Substitutions in a minibinder against a Thermus C39 peptidase

The target is a C39 bacteriocin-processing peptidase from Thermus, or possibly one domain of it.

Target sequence: MATLLTYYYDDPATESEVLEVAVRETEASGKDPREGLTALSLKRYLEGRGYEVRAYRVNLEQLADYFRWGGLPVIGHVTKPQLHFLVIAGLVDPPGGGPAQVLLADSSWGRRIVPIEALVTEKGFSGVILLALPRSAAQMGRVRANQEAELSWALSRLRRLEALGGRWP

Starting 81-residue minibinder: RSFFEFLLEIFKSFKGKSNASKEDYNVLEEFKSLMQRVVEEGLSDEEIKEALKDMRKRMKDKNLYRWAKSIFSVFRFEIRN

This is the structural model for those sequences.
Amino acid sequence: MATLLTYYYDDPATESEVLEVAVRETEASGKDPREGLTALSLKRYLEGRGYEVRAYRVNLEQLADYFRWGGLPVIGHVTKPQLHFLVIAGLVDPPGGGPAQVLLADSSWGRRIVPIEALVTEKGFSGVILLALPRSAAQMGRVRANQEAELSWALSRLRRLEALGGRWP
Amino acid sequence: RSFFEFLLEIFKSFKGKSNASKEDYNVLEEFKSLMQRVVEEGLSDEEIKEALKDMRKRMKDKNLYRWAKSIFSVFRFEIRN
Repeated sequence: MATLLTYYYDDPATESEVLEVAVRETEASGKDPREGLTALSLKRYLEGRGYEVRAYRVNLEQLADYFRWGGLPVIGHVTKPQLHFLVIAGLVDPPGGGPAQVLLADSSWGRRIVPIEALVTEKGFSGVILLALPRSAAQMGRVRANQEAELSWALSRLRRLEALGGRWP
Repeated sequence: RSFFEFLLEIFKSFKGKSNASKEDYNVLEEFKSLMQRVVEEGLSDEEIKEALKDMRKRMKDKNLYRWAKSIFSVFRFEIRN
């Protein structure tokens, strides 16, 4: 959550700040926060920061379609190794072919590029995503610029791995 | 419906800026019209791509185009899901 706001949305937040508010929202809903944060509590957190937020349940085909049409970074709900949320920043189609790759970001381990199928098989993606609309045209422009920079980095990394005969999952 | 109206309000708020050309504002109006046609006429993906291609060629402010396309893409996703 804080990675999305701080890095992509240029709206600084800390993991402690996000956690503190989301725990209060989870307790207010009658759930035990020790079992993890809910999509609803994070949605309410983002709404409190002034964002219009939509939650969706998607399969991998719909997620790929979203990004291929120019979709913004989203928060994804995953179950492995534990229930948590990470950023699904975008999708790249490798130049040499093969399965589409998604760029993931998490404050715990940074950035990774994985085949889109691994989002389910390795991360336990539940299908739940949260989309926060940027609050202004200026913020939208910054979000897109940051996303495009990260996707360019991801594509360059994939090209280097391909040139070196790297393994592909 | 209220999400669609919200997206249109974002388009309208941007039109209040004076740093874009008259032609760029005309293309923004065409984005709004395209959104309405998708709802009313059920345009195919191919028809939408051709319209977006034309708008891209005509729009001089590339960042404005990317912004408008991103809003349109969210709108398309909302309609289909």

The site spans target strands (Arg54, Tyr56, Leu131), helices (including Tyr66, Trp69, Ala137 and Met140) and neighbouring loops (including Leu133). The binder meets it with helices 1, 3 and 4. All structures and binding effects described here come from computation rather than experiment. Each round alters the current lead, the best design up to that point.

Round 1. The binder takes Phe6 to His and Asn81 to Glu. Phe6, in helix 1, rests on target Glu52 and Leu133, while the terminal Asn81 hydrogen-bonds to target Gln62. Predicted affinity is far lower, and the starting design stays. No reliable bound arrangement emerges; either the more polar ring or the added negative charge could be responsible.

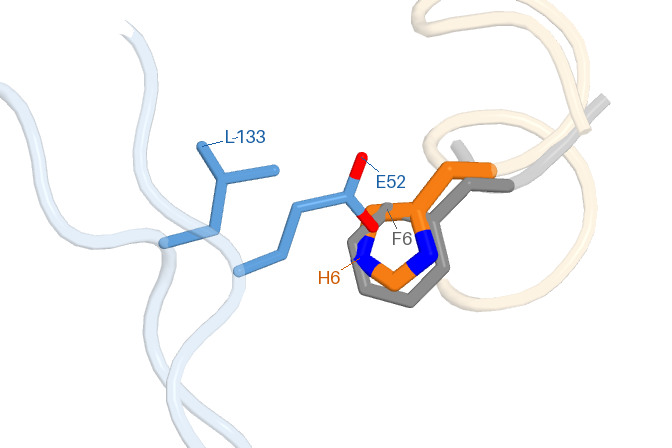
Binder Phe6 to His beside target Glu52 and Leu133, with the old side chain gray, the new one orange and target residues blue. Here and below, any dashes link polar atoms that lie close in one sampled model; the text goes by what most predictions agree on, which may be fewer bonds.

Round 2. Binder Glu78 to Pro replaces a helix 4 residue that hydrogen-bonds to target Tyr56. The variant comes out far behind in the prediction and is discarded. Its placement is uncertain, plausibly because proline both removes the bonding group and disturbs the helix.

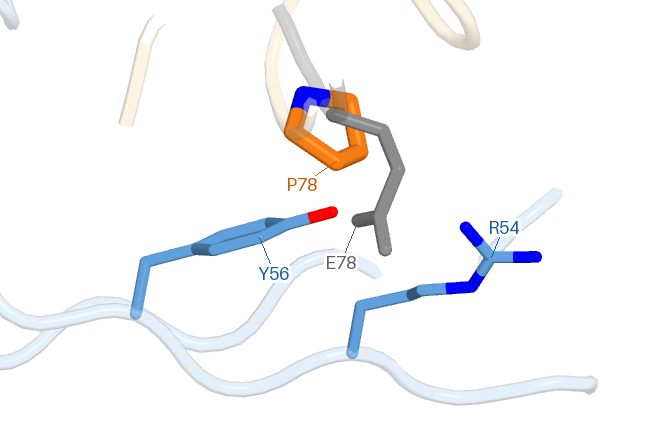
Binder Glu78 to Pro, with target Arg54 and Tyr56.

Round 3. Binder Ser73 to Pro alters the middle of helix 4, where serine hydrogen-bonds to the backbone of target Trp69. This is predicted to be severely damaging and is dropped. No dependable complex results. Proline lacks the amide hydrogen a helix needs, so it probably distorts this one.

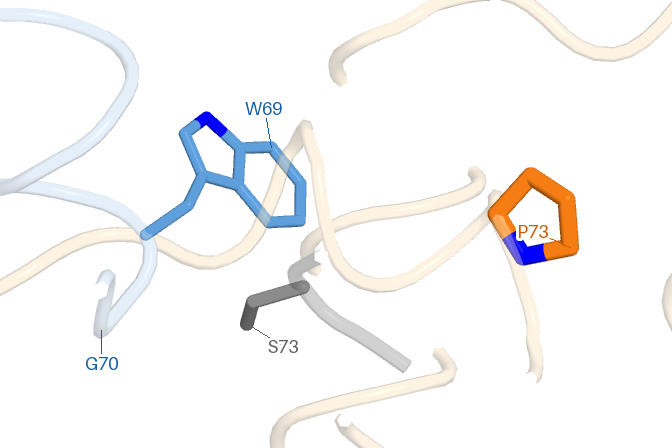
Binder Ser73 to Pro, overlaid on the earlier design's pose, with target Trp69 and Gly70.

Round 4. The binder receives Ile10 to Met and Trp67 to Thr. Ile10, in helix 1, has no consistent partner, and Trp67, in helix 4, covers target Ala137 and Met140. The modelled interaction gets stronger, making this the current lead. Met10 reaches target Met140, and Thr67 lies against target Met140 and Gly141. Binder Arg66 and Ser73 also gain packing on target Glu148 and Gly70, respectively. A flexible methionine and less bulk at position 67 may let the helices settle closer, though their contributions cannot be separated.

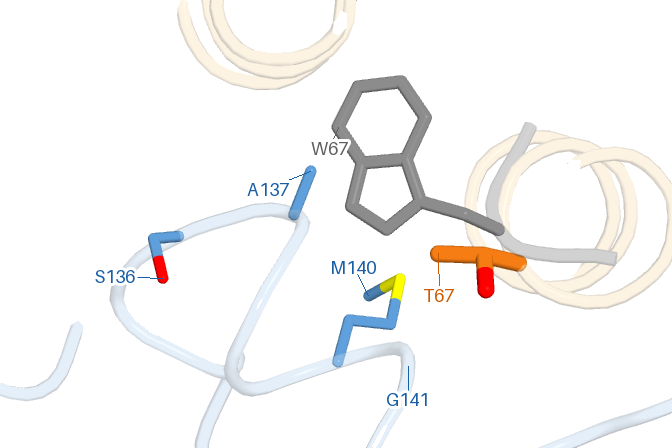
Binder Trp67 to Thr, with target Ser136, Ala137, Met140 and Gly141.

Round 5. Binder Phe6 to Tyr is paired with Phe77 to Ala. Phe6 touches target Glu52 and Leu133; Phe77, in helix 4, sits among target Tyr56, Val58 and Tyr66. The pair is predicted to bind far worse and is rejected. The variant cannot be placed confidently. Emptying a largely aromatic patch is a likely cause, although the new hydroxyl may contribute.

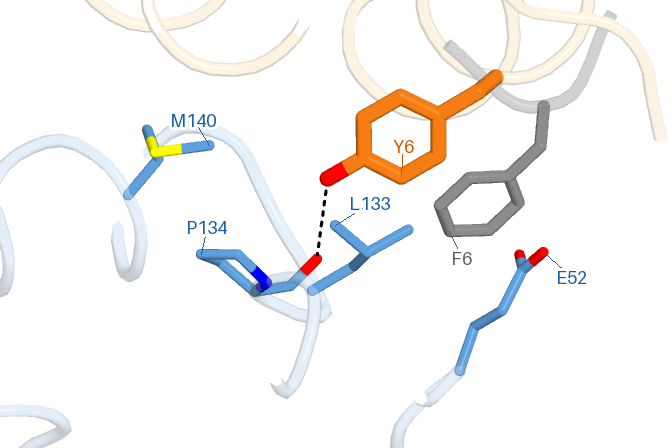
Binder Phe6 to Tyr, with target Glu52, Leu133, Pro134 and Met140.

Round 6. Binder Phe14 to Leu changes a helix 1 residue lying against target Ala137. It is predicted to be tolerated, with about the same affinity, and the current lead keeps Phe14. Leucine preserves the contact, suggesting that an aromatic ring is unnecessary here, although binder Thr67 leaves target Gly141.

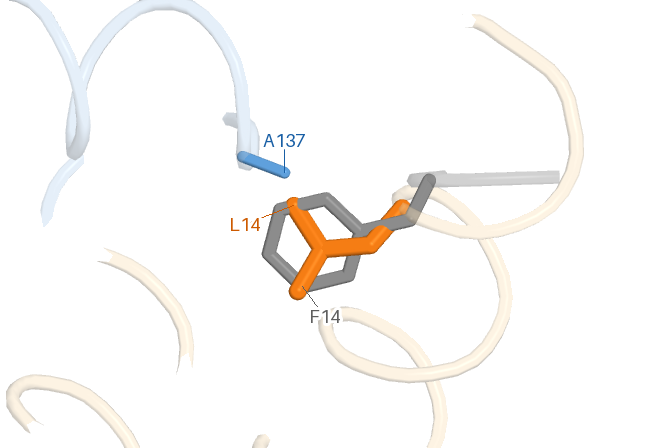
Binder Phe14 to Leu, with target Ala137.

Round 7. The binder takes Phe3 to Trp in helix 1 and Leu52 to Phe in helix 3. Phe3 contacts target Arg54 and Leu133, and Leu52 contacts target Trp69. Predicted affinity is lower, so neither is kept. Both retain their partners, Trp3 adds target Glu52, and binder Leu7 and Met10 reach target Leu133. These extra contacts do not explain the decline; the larger rings may fit awkwardly.

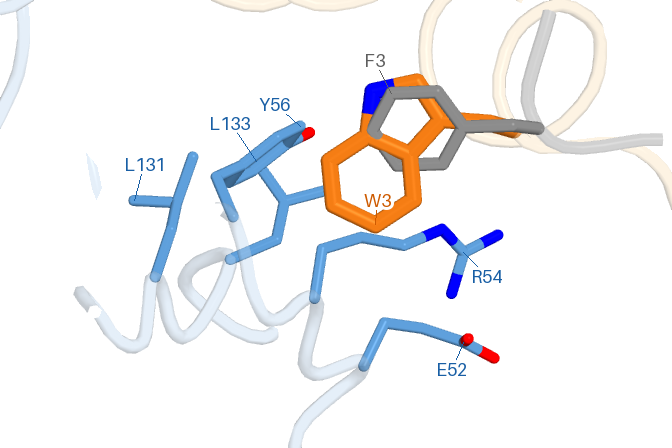
Binder Phe3 to Trp, with target Glu52, Arg54, Tyr56, Leu131 and Leu133.

Round 8. Binder Arg56 to Lys accompanies Ser73 to Ala. Arg56, in helix 3, makes no lasting target contact, while Ser73 bonds to the backbone of target Trp69 and packs against that residue and Gly70. The variant comes out ahead in the prediction and becomes the current lead. Lys56 stays unengaged, Ala73 keeps the packing, and binder Lys69 now supplies the backbone bond. Binder Arg66 loses its packing and salt bridge with target Glu148. Alanine's preference for helices may help, but its effect is not isolated.

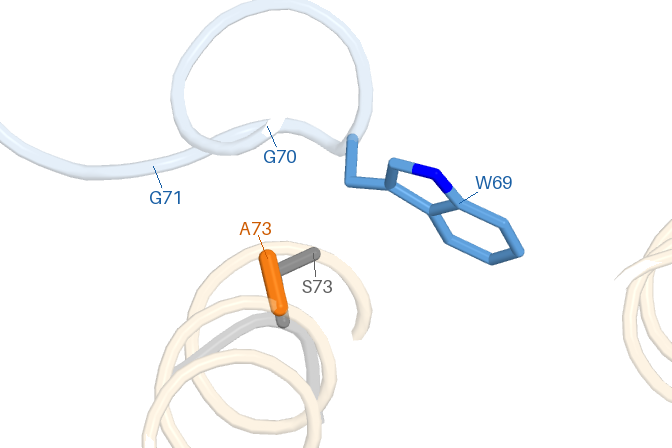
Binder Ser73 to Ala, with target Trp69, Gly70 and Gly71.

Round 9. The binder receives Leu7 to Ile in helix 1 and Lys69 to Ser in helix 4. Leu7 grazes target Leu133, and Lys69 bonds to the backbone of target Trp69. The modelled interaction gets weaker, and both are dropped. Neither new residue holds a target contact, although binder Met10 gains target Ser136 and binder Arg66 recovers its salt bridge. Serine is probably too short to replace lysine's bond.

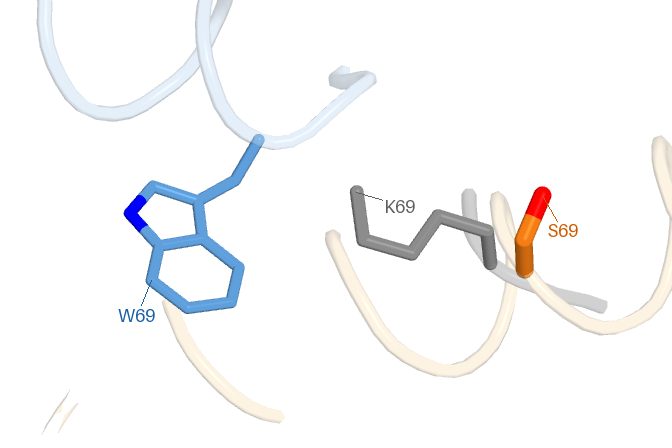
Binder Lys69 to Ser, with target Trp69.

Round 10. Binder Ile48 to Phe comes with Glu78 to Gln. Ile48, in helix 3, leans on target Trp69; Glu78 forms a salt bridge with target Arg54 and a hydrogen bond with target Tyr56. This design is predicted to bind worse and is set aside. Phe48 keeps its partner and Gln78 keeps the hydrogen bond, but the salt bridge disappears, as does binder Lys69's backbone bond. Lost charge or crowding at target Trp69 could account for the result.

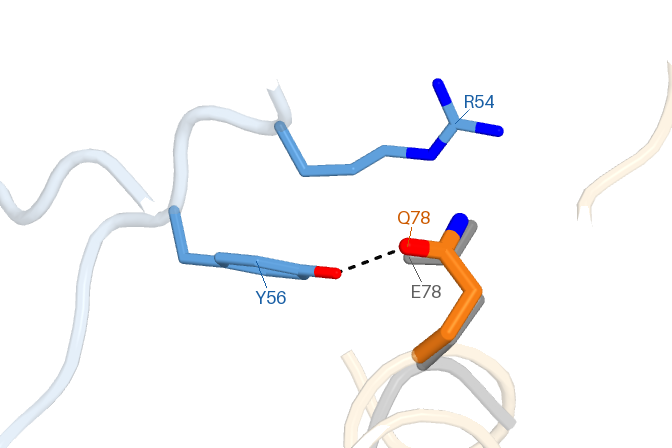
Binder Glu78 to Gln, with target Arg54 and Tyr56.

Round 11. Binder Tyr65 to Trp enlarges a helix 4 residue with no regular target contact. The substitution is predicted to be damaging and is not retained. Tryptophan also finds no partner, and binder Arg66 regains target Glu148, so the contacts leave this result unexplained.

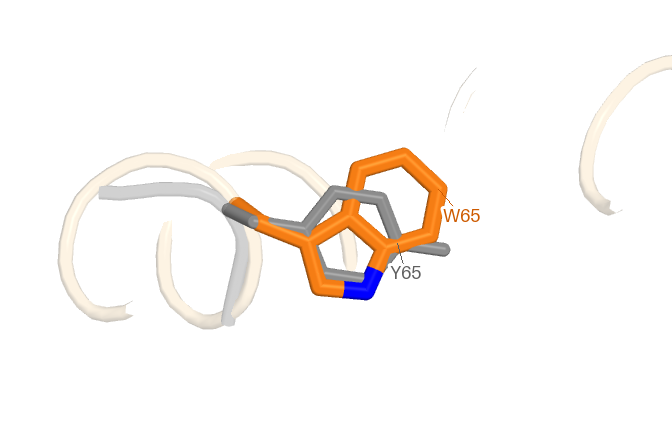
Binder Tyr65 to Trp, with no target residue near enough to draw.

Round 12. Binder helix 4 takes Ile71 to Val and Val74 to Ile. Ile71 touches target Met140, and Val74 sits on target Leu72, Leu131 and Leu133. Predicted affinity is higher, and both enter the current lead. Their partners are unchanged, while binder Arg66 replaces Ser70 in packing against target Arg144. Isoleucine may fill the leucine patch more completely, with the smaller Val71 perhaps making room.

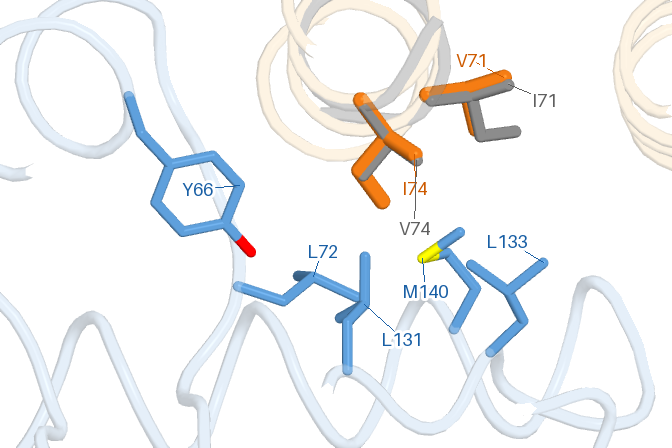
Binder Val74 to Ile and Ile71 to Val, with target Tyr66, Leu72, Leu131, Leu133 and Met140.

Round 13. Binder Phe14 to Glu replaces the ring on target Ala137 with an acid. The modelled interaction gets much weaker, so Phe14 stays. Glu14 still reaches the alanine, but binder Arg66, Thr67 and Lys69 lose contacts with target Arg144, Gly141 and Trp69, respectively. Since leucine is tolerated here, the likely cost is putting charge on a nonpolar surface.

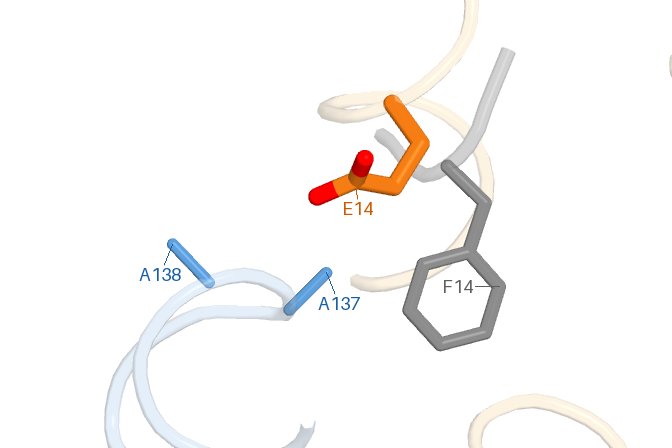
Binder Phe14 to Glu, with target Ala137 and Ala138.

Round 14. Binder Lys69 to Leu is combined with Ile74 to Val. Lys69 bonds to the backbone of target Trp69, and Ile74 covers the target's leucine patch. The variant comes out behind in the prediction and is discarded. Leu69 only brushes target Trp69, while Val74 keeps the same partners. The missing hydrogen bond, looser packing or both may be responsible.

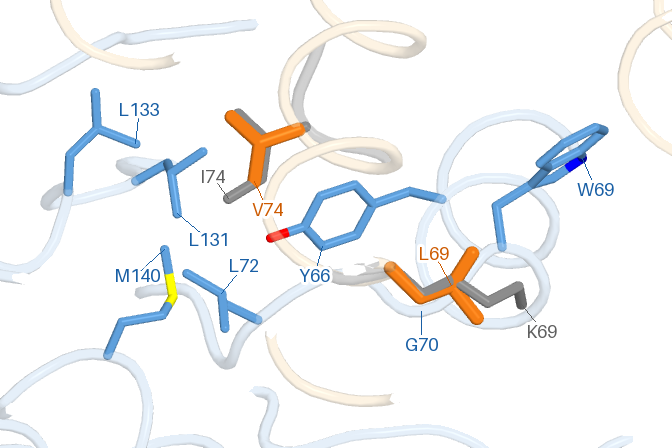
Binder Ile74 to Val and Lys69 to Leu, with target Tyr66, Trp69, Gly70, Leu72, Leu131, Leu133 and Met140.

Round 15. Binder Arg80 to Lys changes the end of helix 4, which at this position has no persistent target contact. Predicted affinity is about level, and the current lead stands. Lysine likewise stays unengaged and preserves the charge, which probably explains the similar result.

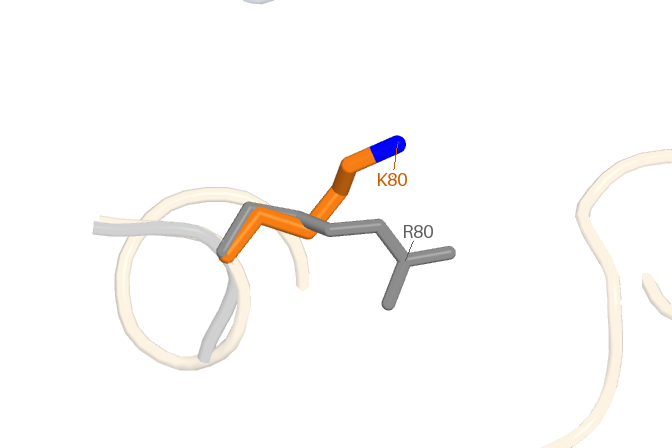
Binder Arg80 to Lys, with no target residue within drawing range.

Round 16. The binder takes Met10 to Leu and Phe77 to Ile. Met10 now rests on target Ser136 and Ala137, and Phe77 on target Tyr56, Val58 and Tyr66. The pair is predicted to bind worse and is dropped. Both keep their partners and Leu10 adds target Met140, but contacts shift elsewhere, with binder Asp45 leaving target Trp69. Isoleucine may fit between the tyrosines less well than a flat ring, although Leu10 could also matter.

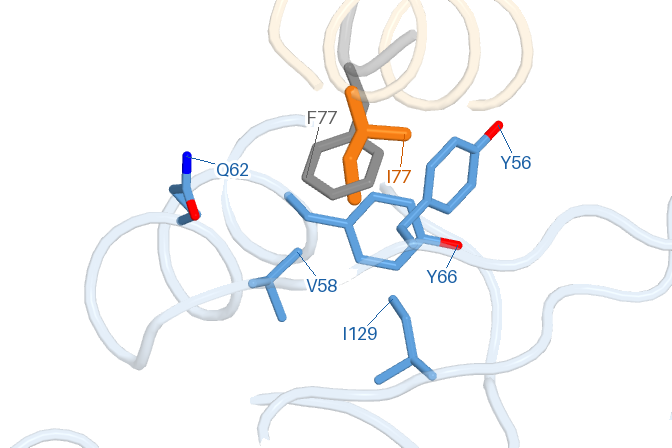
Binder Phe77 to Ile, with target Tyr56, Val58, Gln62, Tyr66 and Ile129.

Round 17. Binder Ser13 to Gly removes a helix 1 side chain from a residue that just skims target Ala137. It is predicted to be advantageous and is carried forward. Gly13 remains a marginal contact, but binder Phe14 now also reaches target Met140, suggesting that the helix settles slightly differently.

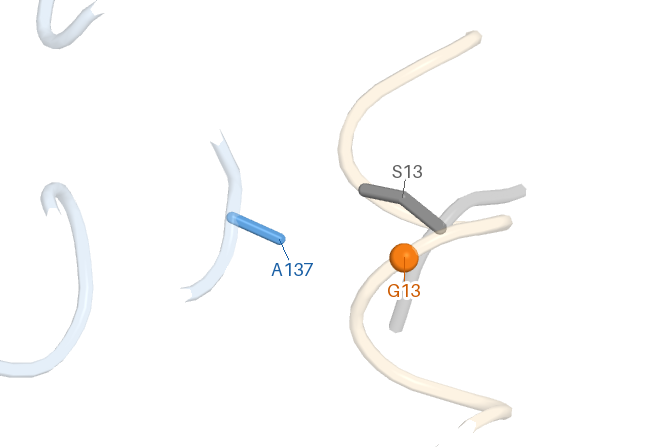
Binder Ser13 to Gly, with target Ala137.

The round 17 design is the best overall, and is predicted to bind far better than the start, with a confidently modelled interface. It carries Ile10 to Met, Ser13 to Gly, Arg56 to Lys, Trp67 to Thr, Ile71 to Val, Ser73 to Ala and Val74 to Ile.

Final sequence: RSFFEFLLEMFKGFKGKSNASKEDYNVLEEFKSLMQRVVEEGLSDEEIKEALKDMKKRMKDKNLYRTAKSVFAIFRFEIRN

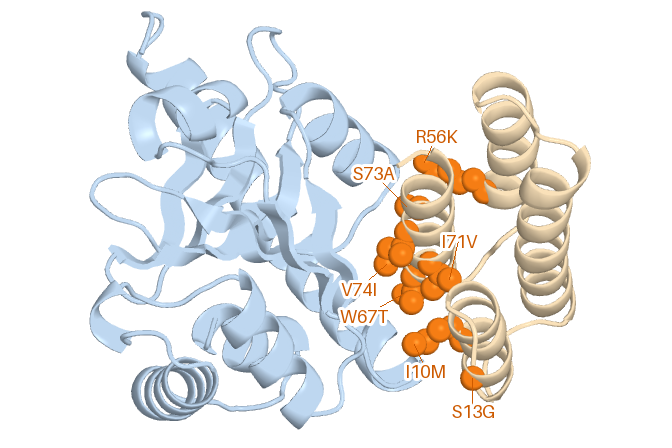
The final complex, with the target pale blue, the binder pale orange and side chains that differ from the start as orange spheres.

The predictions favor a closely fitted nonpolar face on binder helix 4: Phe77 against target Tyr56, Val58 and Tyr66, Ile74 on the leucine patch, a small Ala73 beside target Gly70, and modestly sized Thr67 and Val71 at target Met140. Hydrophobic binder positions 3, 6, 10 and 14 cover the stretch from target Leu133 to Met140, helped by glycine at 13, while aliphatic positions 48 and 52 meet target Trp69.

Around this core, the favored design pairs binder Glu78 with target Arg54 and Tyr56, binder Arg76 with target Asp65, and binder Lys69 with the backbone of target Trp69. The predictions argue against proline in helix 4, an acid at 14 and tryptophan at 65. Less certainly, because the substitutions come in pairs, they disfavor larger rings at 3, 48 and 52, more polar rings at 6, and losing the ring at 77, the lysine at 69 or the charge at 78.